Fitting a nanobody to a thioredoxin-like surface

A surface that mixes aromatic and aliphatic side chains with charged ones poses a chemical problem: a binder must cover the oily groups without stripping polar groups of water and leaving them unpaired. The target here was a thioredoxin-like fold domain-containing protein from Chloroflexota, and the binder was a nanobody. Every structure and binding outcome below came from a model, and none was measured.

Target sequence: MIDLKILGYQSAQRYAVRQTVVAAERVFKNEHPDLKIVITELKDWVKIEQYTPVLSAPSLVVNEKLVCVGRFPSRDEVLGWLRSAVID

Starting nanobody: QVKLEESGGGSVQTGGSLRLTCAASGRDVGRLPFGWFRQAPGKEREFVSGISSDGGNTGYADSVKGRFTISRDNAKNTVDLQMNSLKPEDTAIYYCAALDRRPSGEVPLAFVYWGQGTQVTVSS

Structure prediction before any mutation:
């Protein structure tokens, strides 16, 4: 199982990141059809600040590792982070 | 009402250093998270660095990590950005931001206060 958290206090930011994550998940599932990915969004400032300052939104956390801070990731970046999480 | 005023901008050569200061005034400013953003001509405003209300957590954009350091002084109500090893790509208007984070419920109401900005120019 891979746990992916989308951090952002603005819904538009979370939505845009989620669309990219879903696109990467589709490619990843072809490689690992039996591996489950759980996608959650953190919008509460207290919960976000456990990982990164709230003003550094949007950010992305994969298996408790902060992989992207203060910008929108590309599909290929997300796919790379998902592939790295399998090796861990 | 929170008011933010940036200072410390200017012109430096590649490899130089500048220290930006954001002076905050208003109610409860020592409890707010702060951040620095920048906007180069023809580009969207981008995140540079952030600091939590107690100063315990800091964050940096990949492009500045290792070169920039954010810090705060709650006694003076200031937030500083120490910028080292400056590159021409760092040329931008730098804005201080503060988030009014109200304790409550599932999704607290968020207000972002912005300063007027300070110009940083890095020449080759």
């Amino acid at each position: 199982m891979i746990d992916l958290k989308i951090l952002g206090y603005q819904s538009a930011q979370r939505y845009a990141v989620r669309q990219t994550v879903v696109a990467a998940e589709r490619v990843f599932k072809n490689e690992h059809p039996d591996l489950k990915i759980v996608i959650t969004e953190l919008k509460d400032w207290v919960k976000i600040e456990q990982y990164t300052p709230v003003l550094s939104a949007p950010s992305l956390v994969v298996n408790e590792k902060l992989v992207c801070v203060g910008r929108f990731p590309s599909r290929d970046e997300v796919l790379g982070w998902l592939r790295s999480a399998v090796i861990d | 009402q929170v008011k933010l005023e940036e200072s410390g901008g200017g012109s430096v050569q590649t490899g130089g250093s500048l220290r930006l200061t954001c002076a905050a005034s208003g109610r409860d400013v020592g409890r707010l998270p702060f951040g620095w953003f920048r906007q180069a001509p023809g580009k969207e405003r981008e995140f540079v660095s952030g600091i939590s209300s107690d100063g315990g957590n800091t964050g940096y954009a990949d492009s500045v990590k290792g070169r920039f350091t954010i810090s705060r002084d709650n006694a003076k109500n200031t937030v500083d950005l120490q910028m080292n090893s400056l590159k021409p790509e760092d040329t931008a208007i730098y804005y201080c931001a503060a988030l009014d984070r109200r304790p409550s419920g599932e999704v607290p109401l968020a207000f972002v206060y912005w300063g007027q900005g300070t110009q940083v120019t890095v020449s080759s």

Numbering runs sequentially along each chain, not by an antibody scheme. Each trial made substitutions in the parent, the best nanobody so far.

At the start, Leu99 in CDR3 lay against the target's Tyr9, Trp45, Val54 and Leu55. Framework Phe47 covered the target's Leu55, Ser56 and Gly70, and framework Asp62 formed a salt bridge with its Arg71.

With N57I, L99I and P108G, the first trial, predicted affinity fell sharply. Asn57 in CDR2 had hydrogen-bonded to the backbone of the target's Glu49, which an isoleucine side chain cannot do. The model could not place this variant reliably, so its new contacts were unknown.

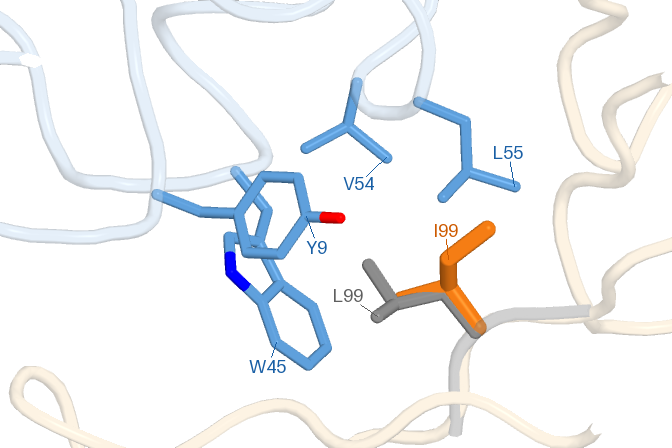
L99I overlaid on the parent's pose near the target's Tyr9, Trp45, Val54 and Leu55, with the old side chain gray, the new orange and target residues blue. Here and below, any dashes link polar atoms that lie close in one sampled model; the description keeps to bonds found in a majority of the models.

The second trial assessed N57I and L99I alone, and the computed verdict was strongly detrimental. Again no dependable pose emerged. Keeping Pro108 in CDR3, which had no stable target contact, did not rescue the pair.

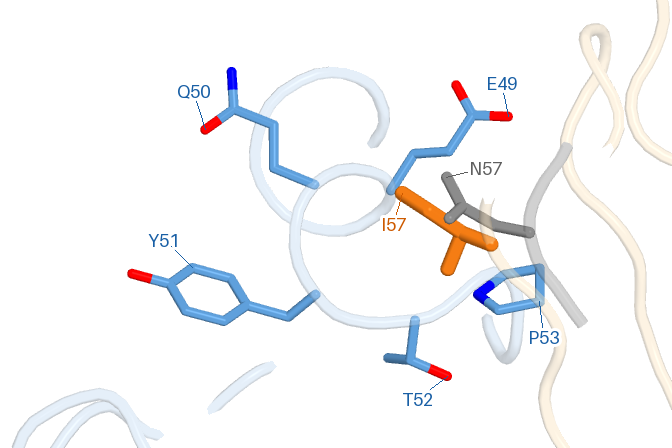
N57I beside the target's Glu49 through Pro53.

When G50N and N57I were combined, binding was predicted to be much poorer. Gly50 in CDR2 had grazed the target's Pro53, so a side chain there may have lacked room, although no trustworthy structure showed this.

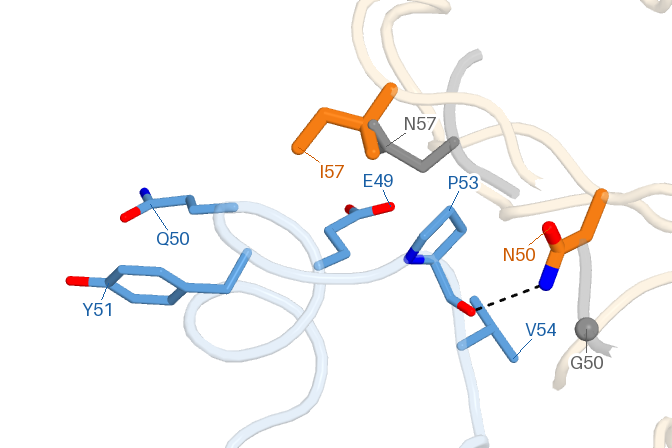
N57I and G50N near the target's Glu49, Pro53 and Val54.

What P33I, S52T and L99G produced was far weaker modelled binding. Pro33 in CDR1 had rested on the target's Val54, and Ser52 in CDR2 on its Glu49. The pose became uncertain, plausibly because glycine removed Leu99's hydrophobic bulk.

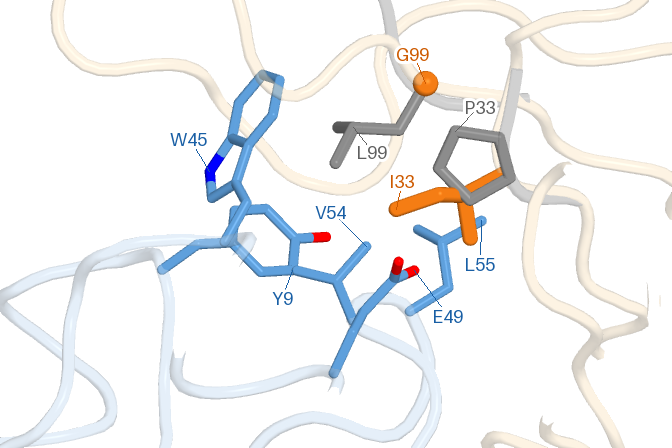
P33I and L99G overlaid on the parent's pose near the target's Trp45 and Val54.

G50T, G59H, L99I and P108A seemed, in the model, to diminish affinity greatly. Both CDR2 glycines had skimmed the target's Pro53, and enlarging them may have crowded it. Without a credible pose, the cause stayed open.

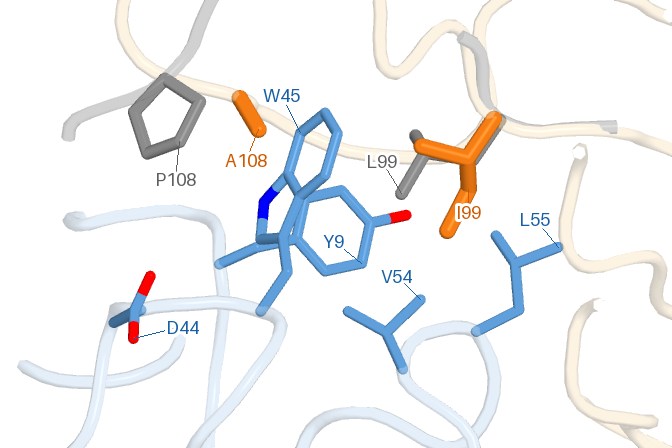
L99I and P108A overlaid on the parent's pose near the target's Tyr9 and Trp45.

With G59F and R101I, expected affinity dropped steeply. Arg101 in CDR3 had lain against the target's Trp45, and isoleucine lacks its reach and charge. Phenylalanine also added bulk near the target's Pro53. The complex was too uncertain to separate these effects.

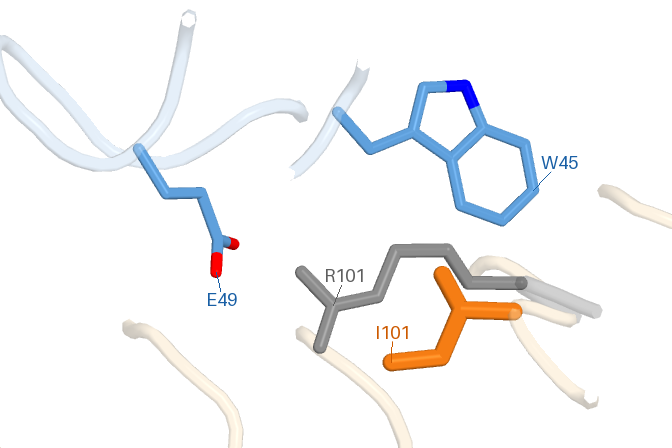
R101I overlaid on the parent's pose near the target's Trp45 and Glu49.

For F34W, G50D, R102E and E106Q, the predicted verdict was highly unfavorable, with no settled pose. Phe34 in CDR1 had only brushed the target's Leu55, and the two CDR3 positions had no lasting contacts. Aspartate at 50 may have buried a charge beside the target's Pro53.

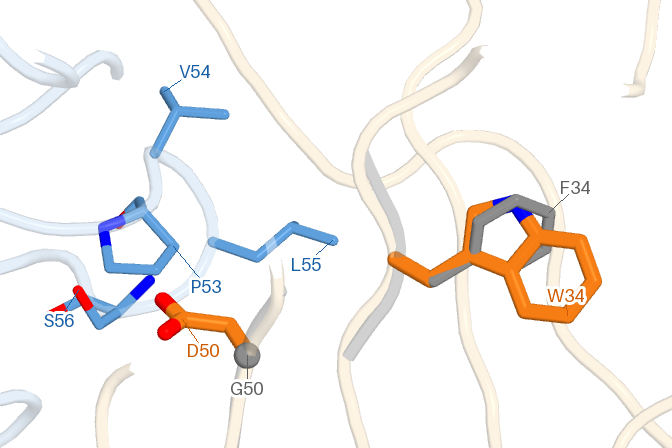
G50D and F34W overlaid on the parent's pose near the target's Pro53 and Leu55.

When N57I was paired with L109E, binding was predicted to be better, and this variant became the parent. Ile57 gave up the hydrogen bond but spread across the target's Gln50, Thr52 and Pro53. In CDR3, where Leu109 had found no regular partner, Glu109 hydrogen-bonded to the target's Ser11, including its backbone. The binder's Ser53 and Val112 gained contacts with the target's Trp45 and Tyr9 respectively, while Leu99 lost Leu55. N57I had fared badly in other company, so the new polar anchor may have mattered, but neither substitution was tested alone.

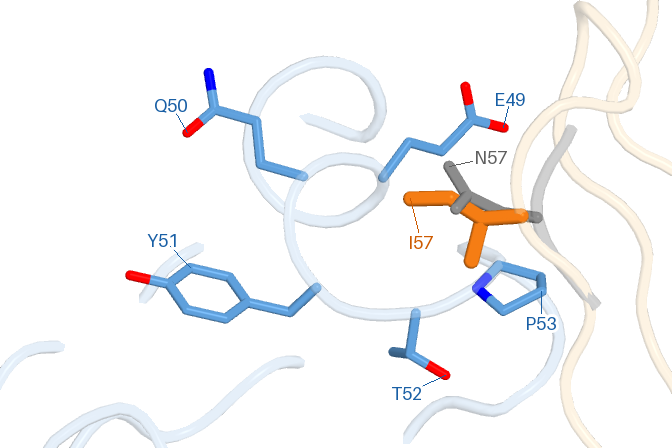
N57I among the target's Glu49, Gln50, Tyr51, Thr52 and Pro53.

What P33S, F34Y and I57S gave was much weaker predicted binding. Ser33 traded proline's packing on the target's Trp45 and Val54 for a hydrogen bond to Glu49, Tyr34 grazed Trp45, and Ser57 kept only Pro53. The pose shifted, and the binder's Ser52 and Ser53 lost contacts. One new hydrogen bond apparently could not repay these losses.

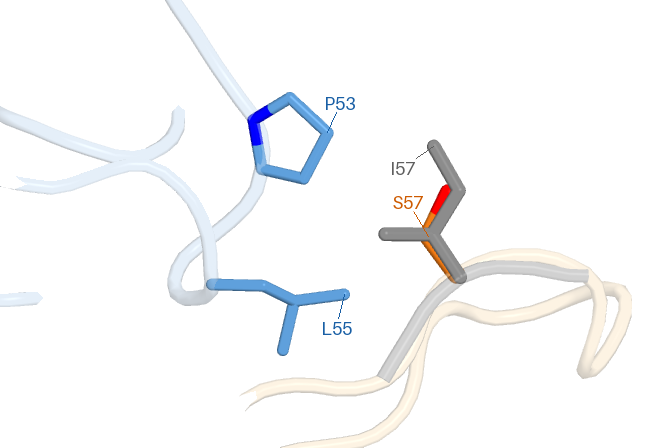
I57S near the target's Pro53 and Leu55, with the parent overlaid on the new pose.

L99I, D100E, V107E and P108G, all in CDR3, seemed to enhance modelled affinity and were carried forward. Ile99 retained the target's Tyr9, Trp45 and Val54 and recovered Leu55. Glu107, replacing an unengaged valine, formed a salt bridge with the target's Lys43. Glu100 just reached Trp45, and Gly108 made no consistent contact. The binder's Ala110 settled onto Trp45, while its Ser53 let go of Trp45 and Glu49. Given the earlier results with L99I, its value probably depended on its neighbors.

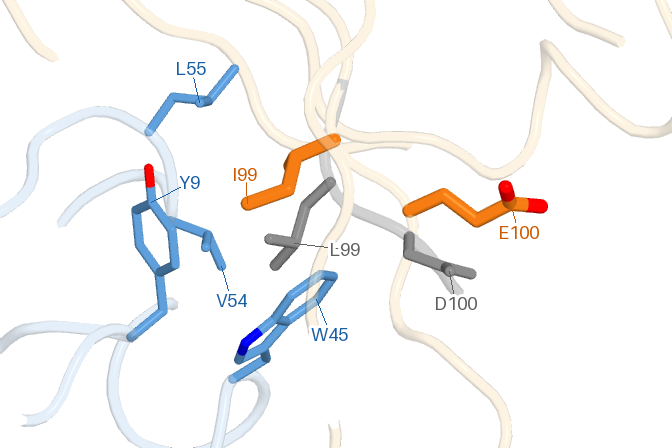
L99I and D100E near the target's Tyr9, Trp45, Val54 and Leu55.

With F34A, G50F, T58K and R101N, computed affinity decreased greatly, and the binder could not be placed with confidence. Phenylalanine at 50 and lysine at 58 added bulk where CDR2 skirted the target's Pro53. Phe34's ring and Arg101's long side chain, which had met the target's Trp45, were also gone.

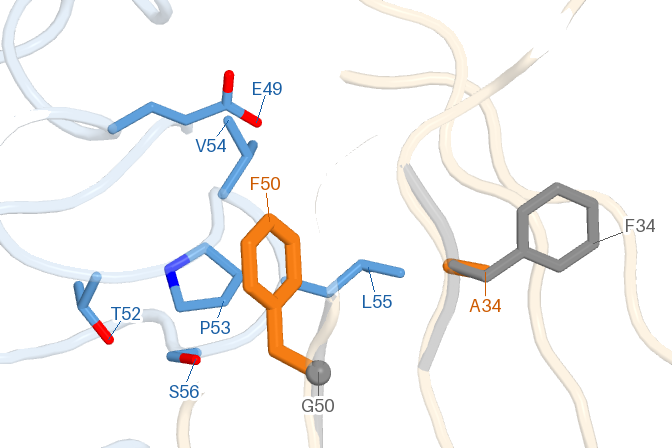
G50F and F34A overlaid on the parent's pose near the target's Pro53 and Leu55.

Next came I57V and I99D, judged by the model to be severely detrimental. Valine shortened the side chain covering the target's Thr52 and Pro53. The likelier cause was aspartate, a charge aimed at the hydrophobic cluster around the target's Trp45, but no reliable pose confirmed it.

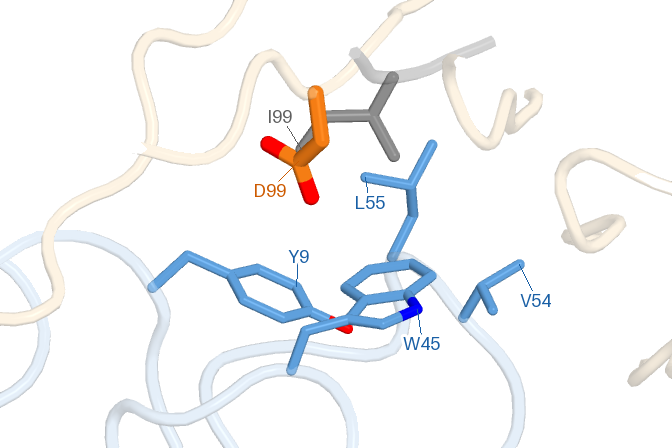
I99D near the target's Tyr9, Trp45, Val54 and Leu55.

When D28G, E106L and A110G were made, binding was predicted to improve, giving a new parent. Positions 28 in CDR1 and 106 in CDR3 had no persistent contacts before or after. Gly110 touched the target's Tyr9 and Trp45 more lightly than alanine had, and Glu107 lost its salt bridge. However, Gly108's backbone now hydrogen-bonded to the target's Trp45, and Glu109 reached its Gln10. Removing a methyl group may have let the loop reseat.

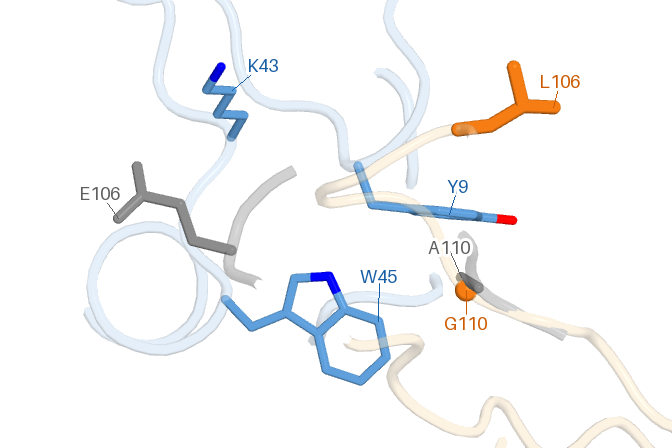
A110G and E106L near the target's Tyr9, Lys43 and Trp45.

What G35L, S52P and I99F yielded was far weaker expected binding, with no convincing pose. Gly35 in CDR1 had grazed the target's Leu55, so leucine there and phenylalanine at 99 may have overfilled the same patch. Proline at 52 could also have distorted CDR2.

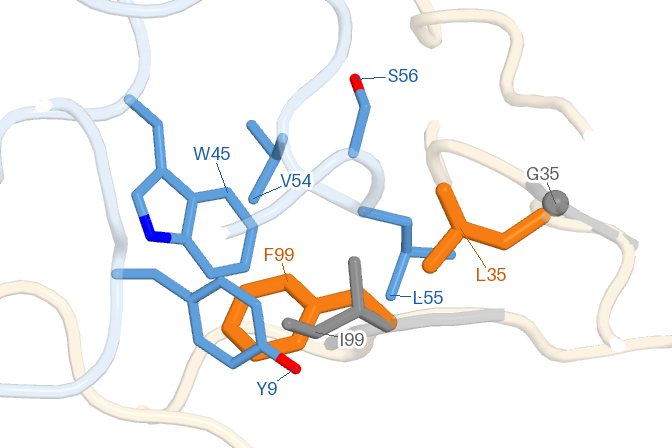
I99F and G35L overlaid on the parent's pose near the target's Trp45, Val54 and Leu55.

I57L, I99L and G108T appeared to diminish predicted affinity. Leu57 added a contact with the target's Glu49, and Leu99 kept isoleucine's partners. Thr108 merely brushed the target's Tyr9 and lost the backbone hydrogen bond to Trp45. Glu107 gained salt bridges to the target's Arg14 and Lys43, which suggests that these exposed ion pairs counted for less than the loop's fit.

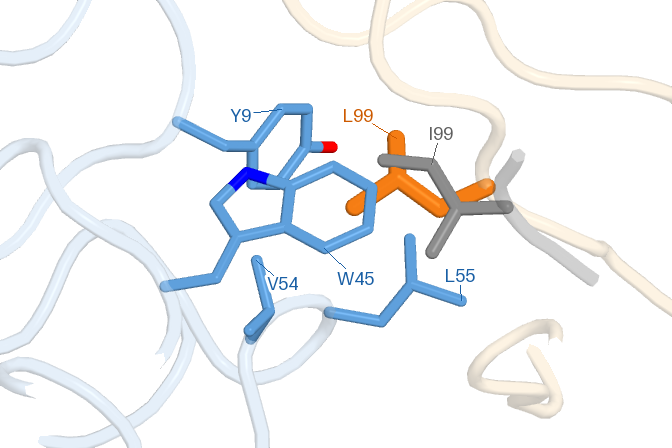
I99L among the target's Tyr9, Trp45, Val54 and Leu55.

With I57N, I99L, E109P and G110E, modelled affinity fell a long way. Asn57 regained its bond to the target's Glu49 backbone but left Thr52, and Leu99 lost the target's Leu55. Pro109 could not hydrogen-bond to the target's Ser11 as glutamate had, Glu110 only skimmed Tyr9 and Gln10, and Gly108's bond to Trp45 disappeared. Losing both CDR3 anchors probably contributed.

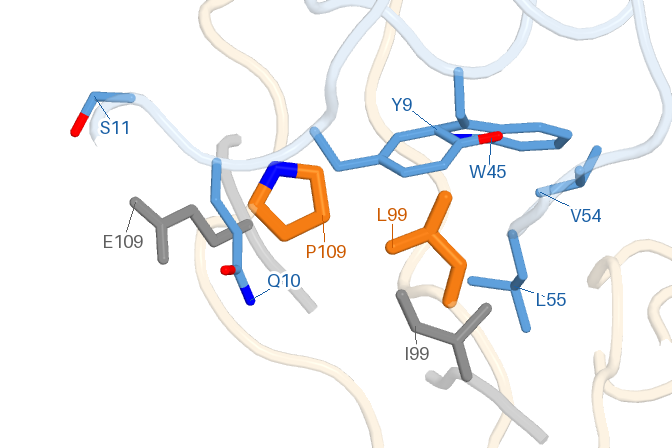
I99L and E109P near the target's Tyr9, Ser11, Trp45 and Leu55.

The best design overall came from the thirteenth trial and carried D28G, N57I, L99I, D100E, E106L, V107E, P108G, L109E and A110G. It was predicted to bind far better than the start, with a confidently modelled interface.

Final nanobody: QVKLEESGGGSVQTGGSLRLTCAASGRGVGRLPFGWFRQAPGKEREFVSGISSDGGITGYADSVKGRFTISRDNAKNTVDLQMNSLKPEDTAIYYCAAIERRPSGLEGEGFVYWGQGTQVTVSS

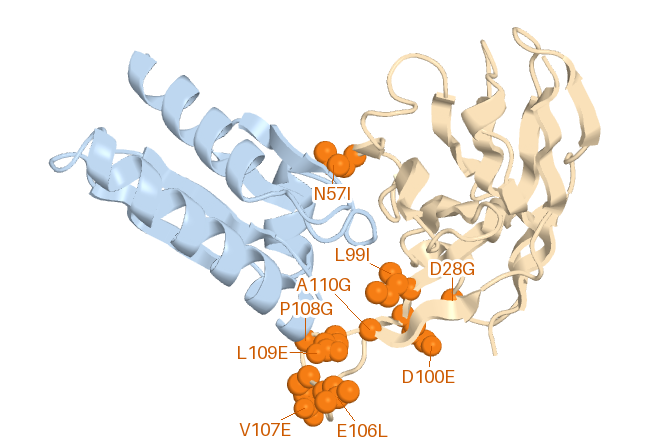
The final complex, with the target pale blue, the binder pale orange and side chains differing from the start as orange spheres.

The predictions favored a medium-sized aliphatic side chain, Ile99, against the target's Tyr9, Trp45, Val54 and Leu55. Around it, the binder's Pro33 and Arg101 flanked Trp45, Phe37 and Phe47 covered Leu55, and Ile57 lay over the target's Thr52 and Pro53. The favored polar links ran from the binder's Asp62 to Arg71, from Glu109 to Ser11, and from the backbone of Gly108 to Trp45, with glycine also preferred at 110.

Although substitutions were always tested in groups, the predictions argued against glycine, charge or an aromatic ring at binder position 99, against enlarging Gly35, Gly50 or Gly59, and against trading hydrophobic cover or CDR3's hydrogen bonds for polar contacts elsewhere.